Biochemist: The target is a bacterial DUF2262 domain-containing protein.

Target sequence: MSNIIYNEHEEAYELPYKLWDGMTTVRFYTENEETIIKNLSDIAVKLARLDGGRNTLAAMLIDDGFYEGGNADALAKGMKLRNVYVDIDDEETVVCFETGTEDGYMEGFVHVELFGELFEITGWAD

Starting nanobody sequence: EVQLVESGGGLVQAGGSLRLSCVASGITIDDEVMAWYRQPPGNERDWVATIARKSTLYADSVKGRFTVSRDNAKNTLYLQMNSLEPEDTATYYCIDKRYRIWGQGTLVTVSS

A model of the two together, with the target as the first chain:
Amino acid sequence: MSNIIYNEHEEAYELPYKLWDGMTTVRFYTENEETIIKNLSDIAVKLARLDGGRNTLAAMLIDDGFYEGGNADALAKGMKLRNVYVDIDDEETVVCFETGTEDGYMEGFVHVELFGELFEITGWAD
Amino acid sequence: EVQLVESGGGLVQAGGSLRLSCVASGITIDDEVMAWYRQPPGNERDWVATIARKSTLYADSVKGRFTVSRDNAKNTLYLQMNSLEPEDTATYYCIDKRYRIWGQGTLVTVSS
Repeated sequence: MSNIIYNEHEEAYELPYKLWDGMTTVRFYTENEETIIKNLSDIAVKLARLDGGRNTLAAMLIDDGFYEGGNADALAKGMKLRNVYVDIDDEETVVCFETGTEDGYMEGFVHVELFGELFEITGWAD
Repeated sequence: EVQLVESGGGLVQAGGSLRLSCVASGITIDDEVMAWYRQPPGNERDWVATIARKSTLYADSVKGRFTVSRDNAKNTLYLQMNSLEPEDTATYYCIDKRYRIWGQGTLVTVSS
């Protein structure tokens, strides 16, 4: 169930959303709720892509050298989402987030952007 | 450690312009949600502007006069302030919204 609420403390719209088997607050930095609603179909497609993309991301982390041990399935099981937000620019949406493990299995979290259907790891967050 | 250092404040006449800078260290700001706040003398802190990846948001009182931007190569956030008014007099603070780290601030004084 979608429930977009403006958080005055964060100066952002927020949506509780189930991602990777957990509830995540997705933030939107837009001037008004209308911008979110106008792009809601594209946002939903991208959030579904993120939700289904955990194993793809784990494989990318290994391939790009952010994690040097184990296999992608093991890494994926430990991965968490952090600081998920949607940036809307000229009717194009980008989902920005951080991922990693909390127990030290990875060295830290990385920044990731989801543009179209492609994930881009942009560097260490930690 | 994460540090944010503001600069560029000063005394300016009404109608004038200033550009504030906020240099970050200990983090890379290009994926961060960054903001400017200000504290007028004797008053509470007020939100001024936010920049997410590319989206920018402004308080109504500064919309059309102020522009927030960033230069990822210099790890620096900017606030361009045009058409300044005496009511813009305040200490301006740069914030990373994740860490909620505030710098020392930079004082802007607008005189008539």

Structural biologist: All structures and binding effects here are computed predictions, not measurements.

Biochemist: What happens with glycine in place of Arg53 and threonine in place of Ser55, in the nanobody's CDR2?

Structural biologist: Arg53 lies across the target's Tyr85, Asp87, Val94 and Cys96 and forms a salt bridge with Glu113, while Ser55 hydrogen-bonds to target Asp87 and the Ile88 backbone. The mutant is predicted to bind far worse than the starting design, which remains our baseline. No reliable pose emerges. Losing arginine's reach and charge could matter, as could threonine's extra methyl group.

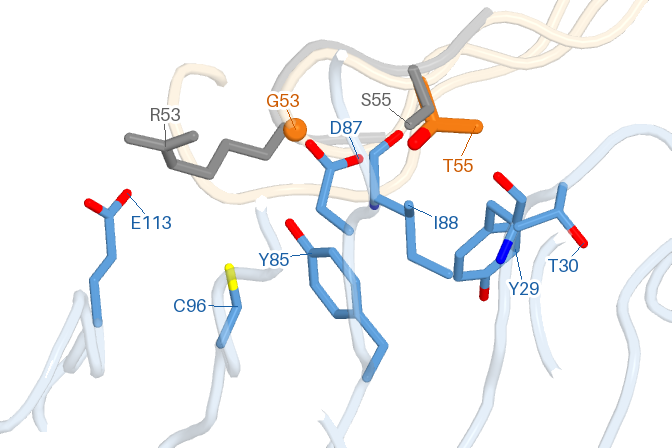
Glycine in place of Arg53 and threonine in place of Ser55 are overlaid on the earlier pose, with old side chains gray, new ones orange, and target residues including Tyr85, Asp87 and Glu113 blue. Each close-up shows one of several predicted models, with close polar atoms joined by dashes; the discussion ignores those that don't recur across predictions.

Biochemist: What about leucine in place of Asp31 and lysine in place of Arg100?

Structural biologist: Asp31, in CDR1, contacts the target's Tyr85, His111 and Thr122 and sits near the similarly charged Glu113. Arg100, in CDR3, only grazes target His9 and Glu10. Predicted affinity rises, and both mutations enter the baseline. Leu31 rests against His111, Lys100 forms a salt bridge with Glu10, and binder Arg53 gains one with target Asp87. Less repulsion and better charge pairing probably suit this acidic surface, though neither mutation can be credited alone.

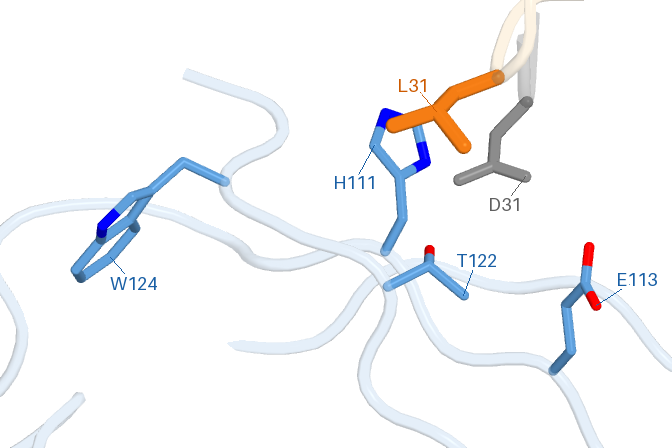
Leucine replaces Asp31 beside target His111, Glu113 and Thr122.

Biochemist: And phenylalanine in place of Leu31, with tyrosine in place of Leu57?

Structural biologist: Leu31 touches target His111, and Leu57, in CDR2, lies along target Tyr29, Thr30 and Glu31. This mutant scores far below the baseline. Phe31 adds contact with target Thr122 and Tyr57 bonds to the Tyr29 backbone, but binder Thr50 loses Tyr29 and Arg53 loses its bridge to target Asp87. The rings may displace their neighbors.

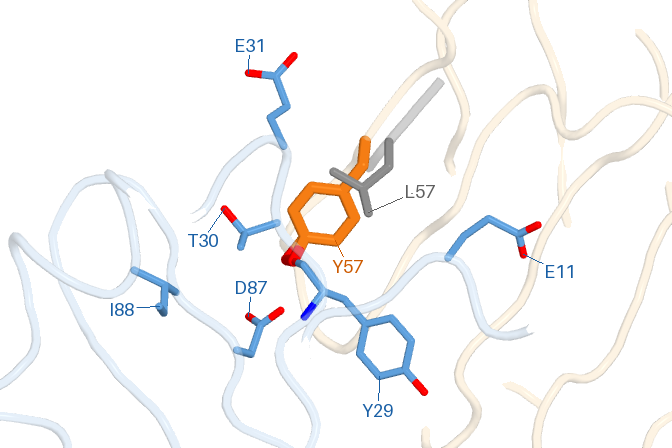
Tyrosine replaces Leu57 near target Tyr29, Thr30 and Glu31.

Biochemist: How does tyrosine in place of Val33 fare?

Structural biologist: Val33, in CDR1, nestles against the target's Tyr29 and Tyr85. The mutation is computed to be strongly unfavorable, and the nanobody cannot be placed with confidence. There is probably too little room for another ring.

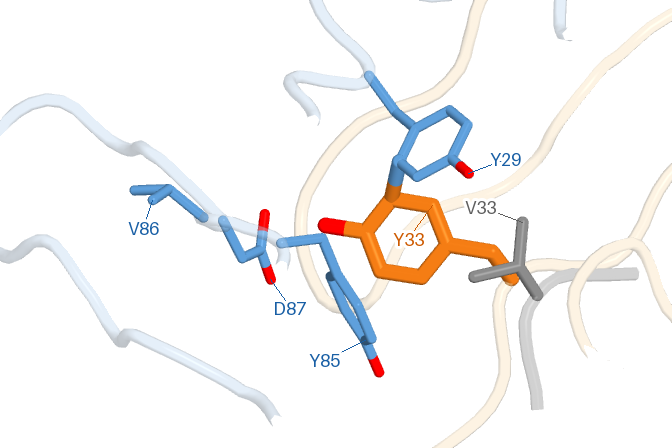
Tyrosine replaces Val33 beside target Tyr29 and Tyr85.

Biochemist: And tryptophan in place of Val33?

Structural biologist: Starting again from valine against those target tyrosines, predicted affinity falls steeply. The binding arrangement is again uncertain, consistent with a site that needs a compact side chain.

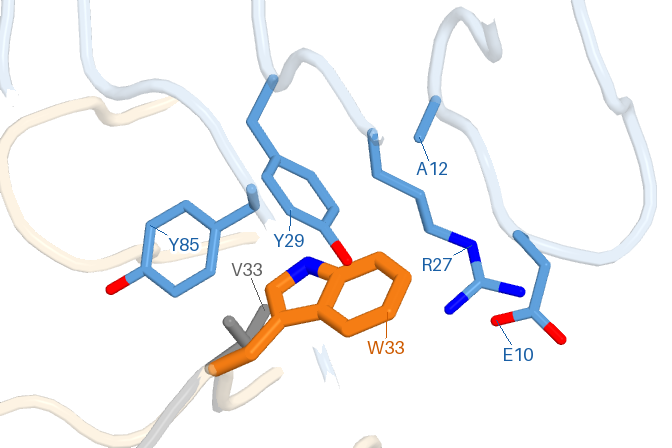
Tryptophan in place of Val33 is overlaid on the earlier pose near target Tyr29 and Tyr85.

Biochemist: What about glutamine in place of Arg53 and phenylalanine in place of Leu57?

Structural biologist: Arg53 pairs with the target's Asp87 and Glu113 and touches Val94, while Leu57 covers target Tyr29 through Glu31. The mutant is predicted to bind much worse, with no dependable pose. Neutral glutamine cannot make salt bridges, although the ring at 57 may also contribute.

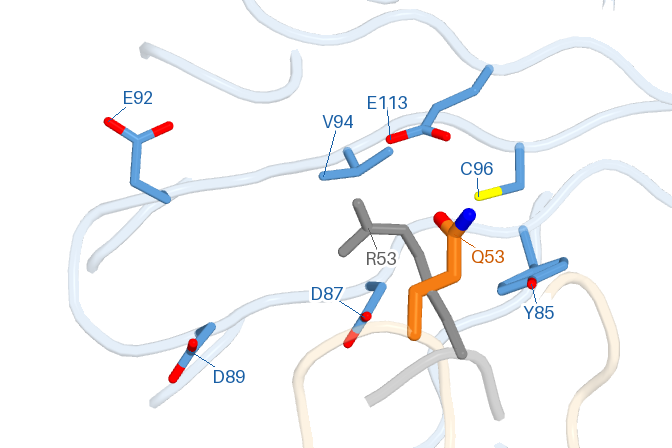
Glutamine replaces Arg53 among target Asp87, Val94 and Glu113.

Biochemist: What does arginine in place of Lys54 do?

Structural biologist: Lys54, in CDR2, hydrogen-bonds through its backbone to target Asp87. The mutant scores far below the baseline. Arginine keeps that bond and reaches target Val94 and Phe115, but binder Arg53 loses its Asp87 salt bridge and Ala52 loses contact with target Tyr85. The new contacts may come at the cost of the loop's fit.

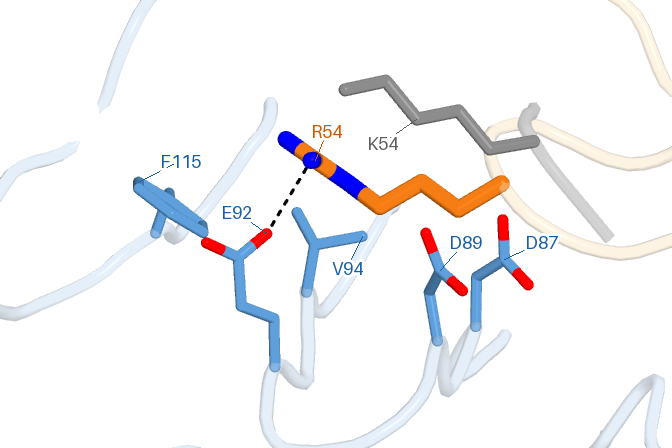
Arginine replaces Lys54 near target Asp87, Val94 and Phe115.

Biochemist: And arginine in place of Ser55?

Structural biologist: Ser55 hydrogen-bonds to the target's Asp87 and Ile88 backbone. Predicted affinity falls sharply, and no trustworthy complex emerges. Positive charge might seem suited to Asp87, but these close-range bonds probably need a small side chain.

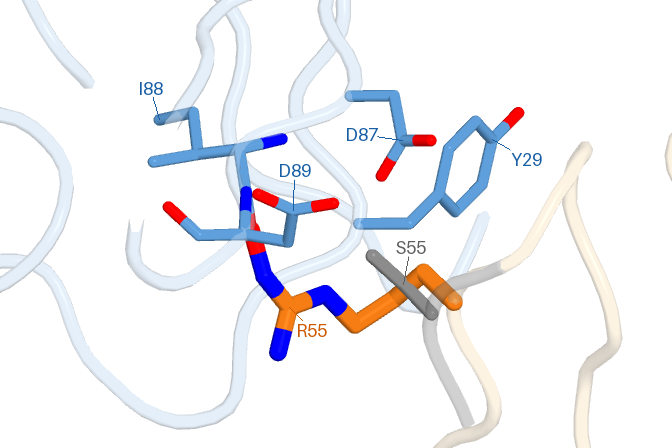
Arginine replaces Ser55 beside target Asp87, Ile88 and Asp89.

Biochemist: What about phenylalanine in place of Val33, with tyrosine in place of Leu57?

Structural biologist: Both original residues touch target Tyr29, with Val33 also meeting Tyr85 and Leu57 meeting Thr30 and Glu31. The pair is computed to be highly unfavorable, leaving the pose unresolved. Crowding would fit the other aromatic mutants at these positions.

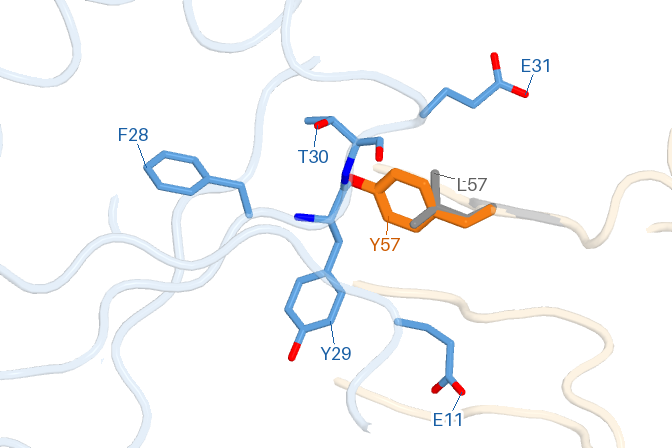
Tyrosine in place of Leu57 is overlaid on the earlier pose near target Tyr29, Thr30 and Glu31.

Biochemist: How about lysine in place of Arg53 and arginine in place of Lys100?

Structural biologist: Arg53 bridges to target Asp87 and Glu113, and Lys100 to target Glu10. The mutant is predicted to bind far worse. Lys53 keeps the Glu113 bridge but loses the one to Asp87, along with contact to target Val94. Arg100 retains Glu10 and bonds to target His9, yet approaches the target's positive Arg27. Net charge is unchanged, so side-chain geometry probably matters at one or both sites.

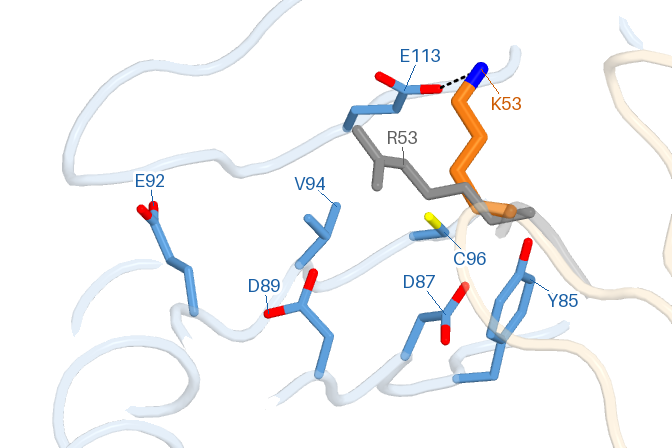
Lysine replaces Arg53 among target Asp87, Val94 and Glu113.

Biochemist: What does proline in place of Arg98 do?

Structural biologist: Arg98, in CDR3, forms a salt bridge with target Glu98, touches Asn83 and bonds to the Ala125 backbone, while lying near the target's Arg82. The mutant scores above the baseline and replaces it. Proline keeps only the Asn83 contact, but CDR1 gains ground: Ile27 meets target Ala125, and the Thr28 backbone bonds to target His111 and Trp124. Binder Ser55 loses its bond to target Ile88. Removing arginine plausibly relieves repulsion and lets CDR1 approach.

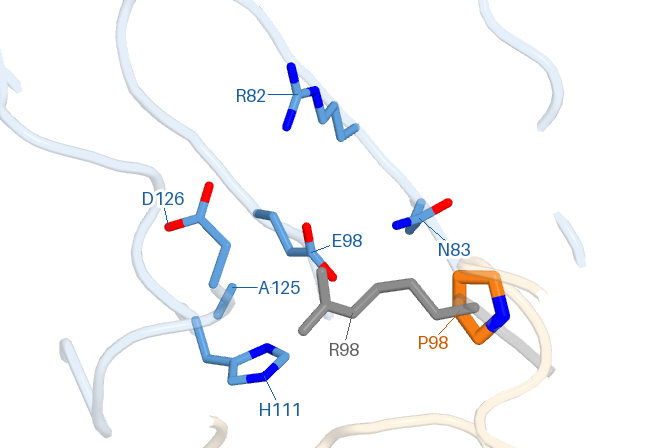
Proline replaces Arg98 near target Arg82, Asn83, Glu98 and Ala125.

Biochemist: And tyrosine in place of Leu31, with arginine in place of Lys97?

Structural biologist: Leu31 now sits among the target's Cys96, His111, Val112, Glu113 and Thr122. Lys97, in CDR3, bonds to the target's Glu10 backbone and pairs with Glu11. Predicted affinity falls a long way. Tyr31 packs against only Thr122, and Arg97 touches Glu10 without either of lysine's bonds. Either larger residue could be a poor fit.

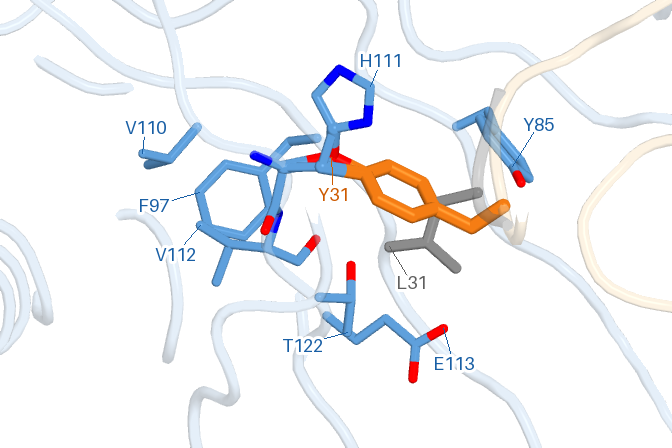
Tyrosine replaces Leu31 near target Tyr85, His111 and Thr122.

Biochemist: What about lysine in place of Thr50?

Structural biologist: Thr50, in CDR2, leans on target Tyr29. The mutation is computed to be strongly unfavorable. Lysine keeps that contact, bonds to the target's Glu10 and Glu11 backbone and forms a salt bridge with Glu11. However, CDR1 loses contacts with target Val112, Trp124 and Ala125, suggesting that accommodating lysine shifts the nanobody.

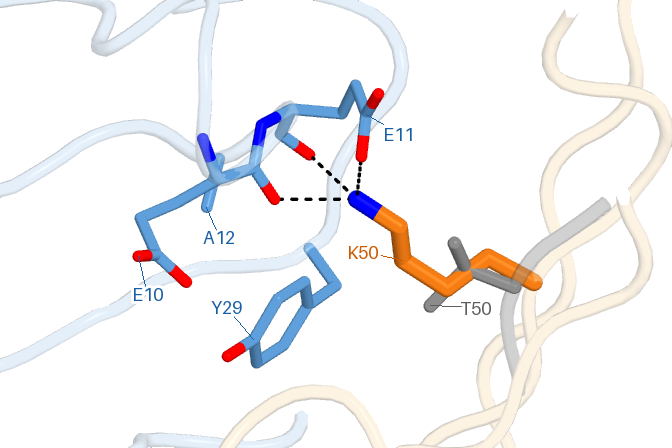
Lysine replaces Thr50 beside target Glu10, Glu11 and Tyr29.

Biochemist: How does glycine in place of Ala52 fare?

Structural biologist: Ala52, in CDR2, tucks against the target's Tyr29 and Tyr85. The mutant is predicted to bind much worse, and its placement is uncertain. Removing the methyl group may leave a gap or make the loop too flexible.

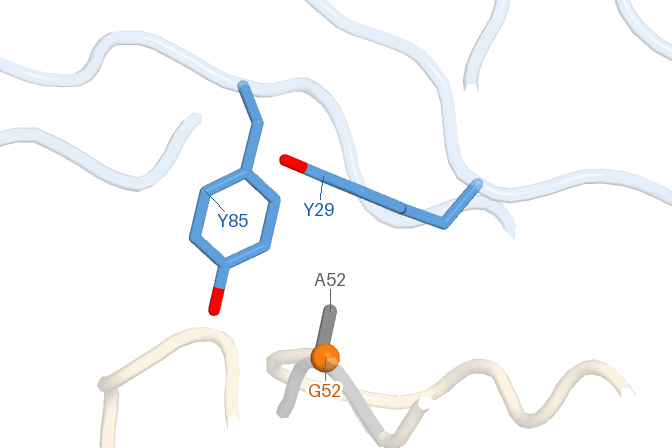
Glycine in place of Ala52 is overlaid on the earlier pose beside target Tyr29 and Tyr85.

Biochemist: And methionine in place of Ile27, with histidine in place of Lys97?

Structural biologist: Ile27 touches target Ala125, and Lys97 engages target Glu10 and Glu11. The mutant scores about level with the baseline, so neither mutation is kept. Met27 preserves the Ala125 contact, and His97 hydrogen-bonds to both glutamates, perhaps offsetting the lost salt bridge.

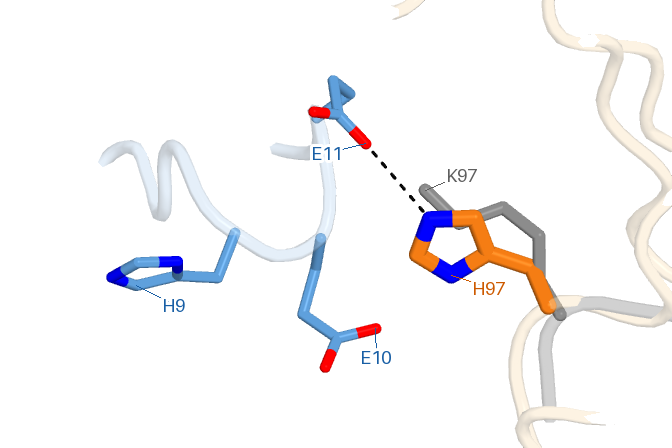
Histidine replaces Lys97 near target His9, Glu10 and Glu11.

Biochemist: What about lysine in place of Thr28 and tyrosine in place of Ser55?

Structural biologist: Thr28 makes backbone bonds to target His111 and Trp124, and Ser55 bonds to target Asp87. Predicted affinity falls sharply. Lys28 only brushes the target. Tyr55 reaches target Tyr29 through Glu31 but gives up the side-chain bond to Asp87, and binder Ile27, Leu31 and Thr50 lose contacts. Either mutation could be unseating the loops.

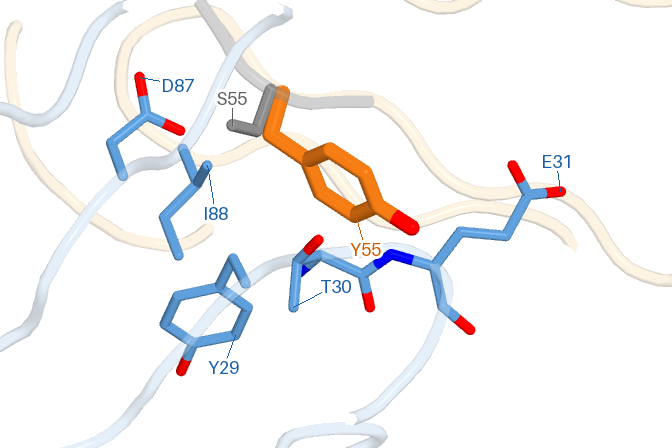
Tyrosine replaces Ser55 near target Tyr29, Glu31 and Asp87.

Biochemist: What does asparagine in place of Asp30 do?

Structural biologist: Asp30, in CDR1, skims the target's His111 and Thr122. Predicted affinity is essentially unchanged, and the baseline stands. Asn30 hardly reaches Thr122, and some neighboring CDR1 contacts disappear. This position seems too peripheral for its charge to matter much.

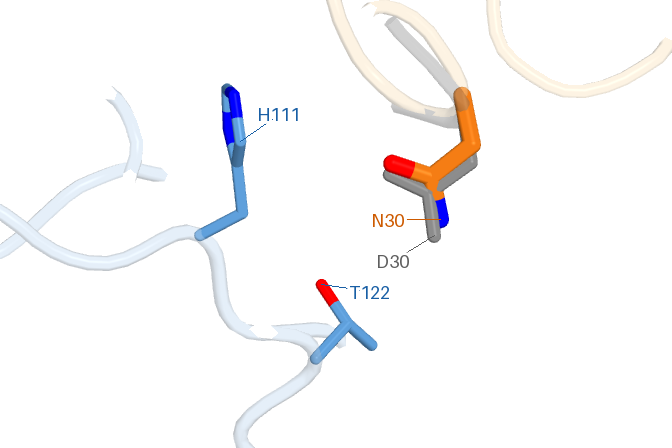
Asparagine replaces Asp30 near target His111 and Thr122.

Biochemist: And valine in place of Glu32, with glycine in place of Arg53?

Structural biologist: Glu32, in CDR1, bonds to target His111 near the target's acidic Glu98. Arg53 spans target Tyr85, Val94 and Cys96 and pairs with Asp87 and Glu113. The mutant is predicted to bind worse. Val32 scarcely meets His111, and Gly53 keeps only a backbone bond to Tyr85. The lost contacts probably outweigh any relief of repulsion.

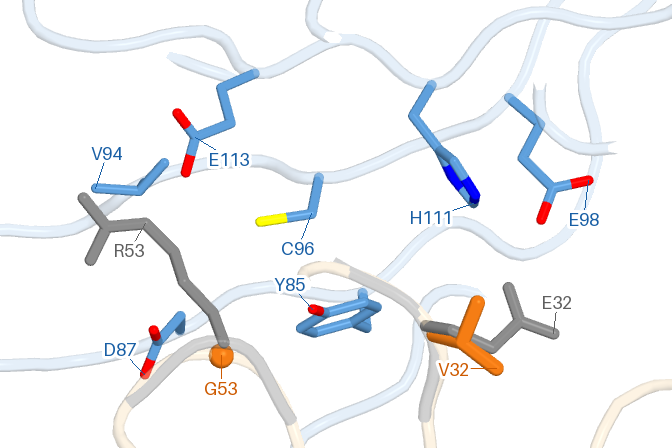
Valine replaces Glu32 and glycine replaces Arg53 near target Tyr85, Asp87, His111 and Glu113.

Biochemist: Which design is best overall?

Structural biologist: The one with leucine in place of Asp31, proline in place of Arg98 and lysine in place of Arg100. It is predicted to bind far better than the start, with a confidently modelled interface.

Final sequence: EVQLVESGGGLVQAGGSLRLSCVASGITIDLEVMAWYRQPPGNERDWVATIARKSTLYADSVKGRFTVSRDNAKNTLYLQMNSLEPEDTATYYCIDKPYKIWGQGTLVTVSS

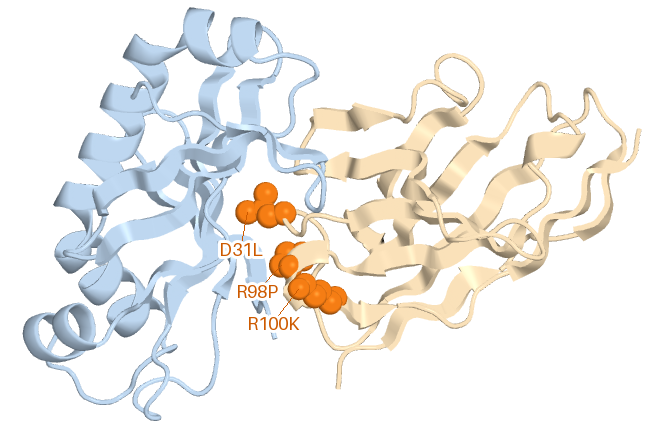
The whole final complex shows the target in pale blue and the binder in pale orange, with side chains that differ from the start as orange spheres.

Biochemist: So what does this target want from a binder?

Structural biologist: The predictions favor compact side chains around the target's Tyr29 and Tyr85, supplied by binder Val33, Thr50, Ala52 and Leu57. They favor Arg53 reaching both target Asp87 and Glu113, with a small hydrogen-bonding serine at 55. At the target's Glu10 and Glu11, they favor positive or hydrogen-bonding partners such as Lys97, supported by framework Tyr37 and Trp47. They also favor nonpolar leucine at 31, though its gain is shared with Lys100, and proline at 98, which appears to let the CDR1 backbone meet target His111 and Trp124.

The predictions argue against aromatic rings at binder position 33 and glycine at 52. On the weaker evidence of paired mutations, they also discourage rings at 31 or 57 and replacing Arg53. Although the site is acidic, lysine at 50 and arginine at 54 or 55 are all computed to be unfavorable, so a positive residue seems useful only where it fits without disturbing the surrounding contacts.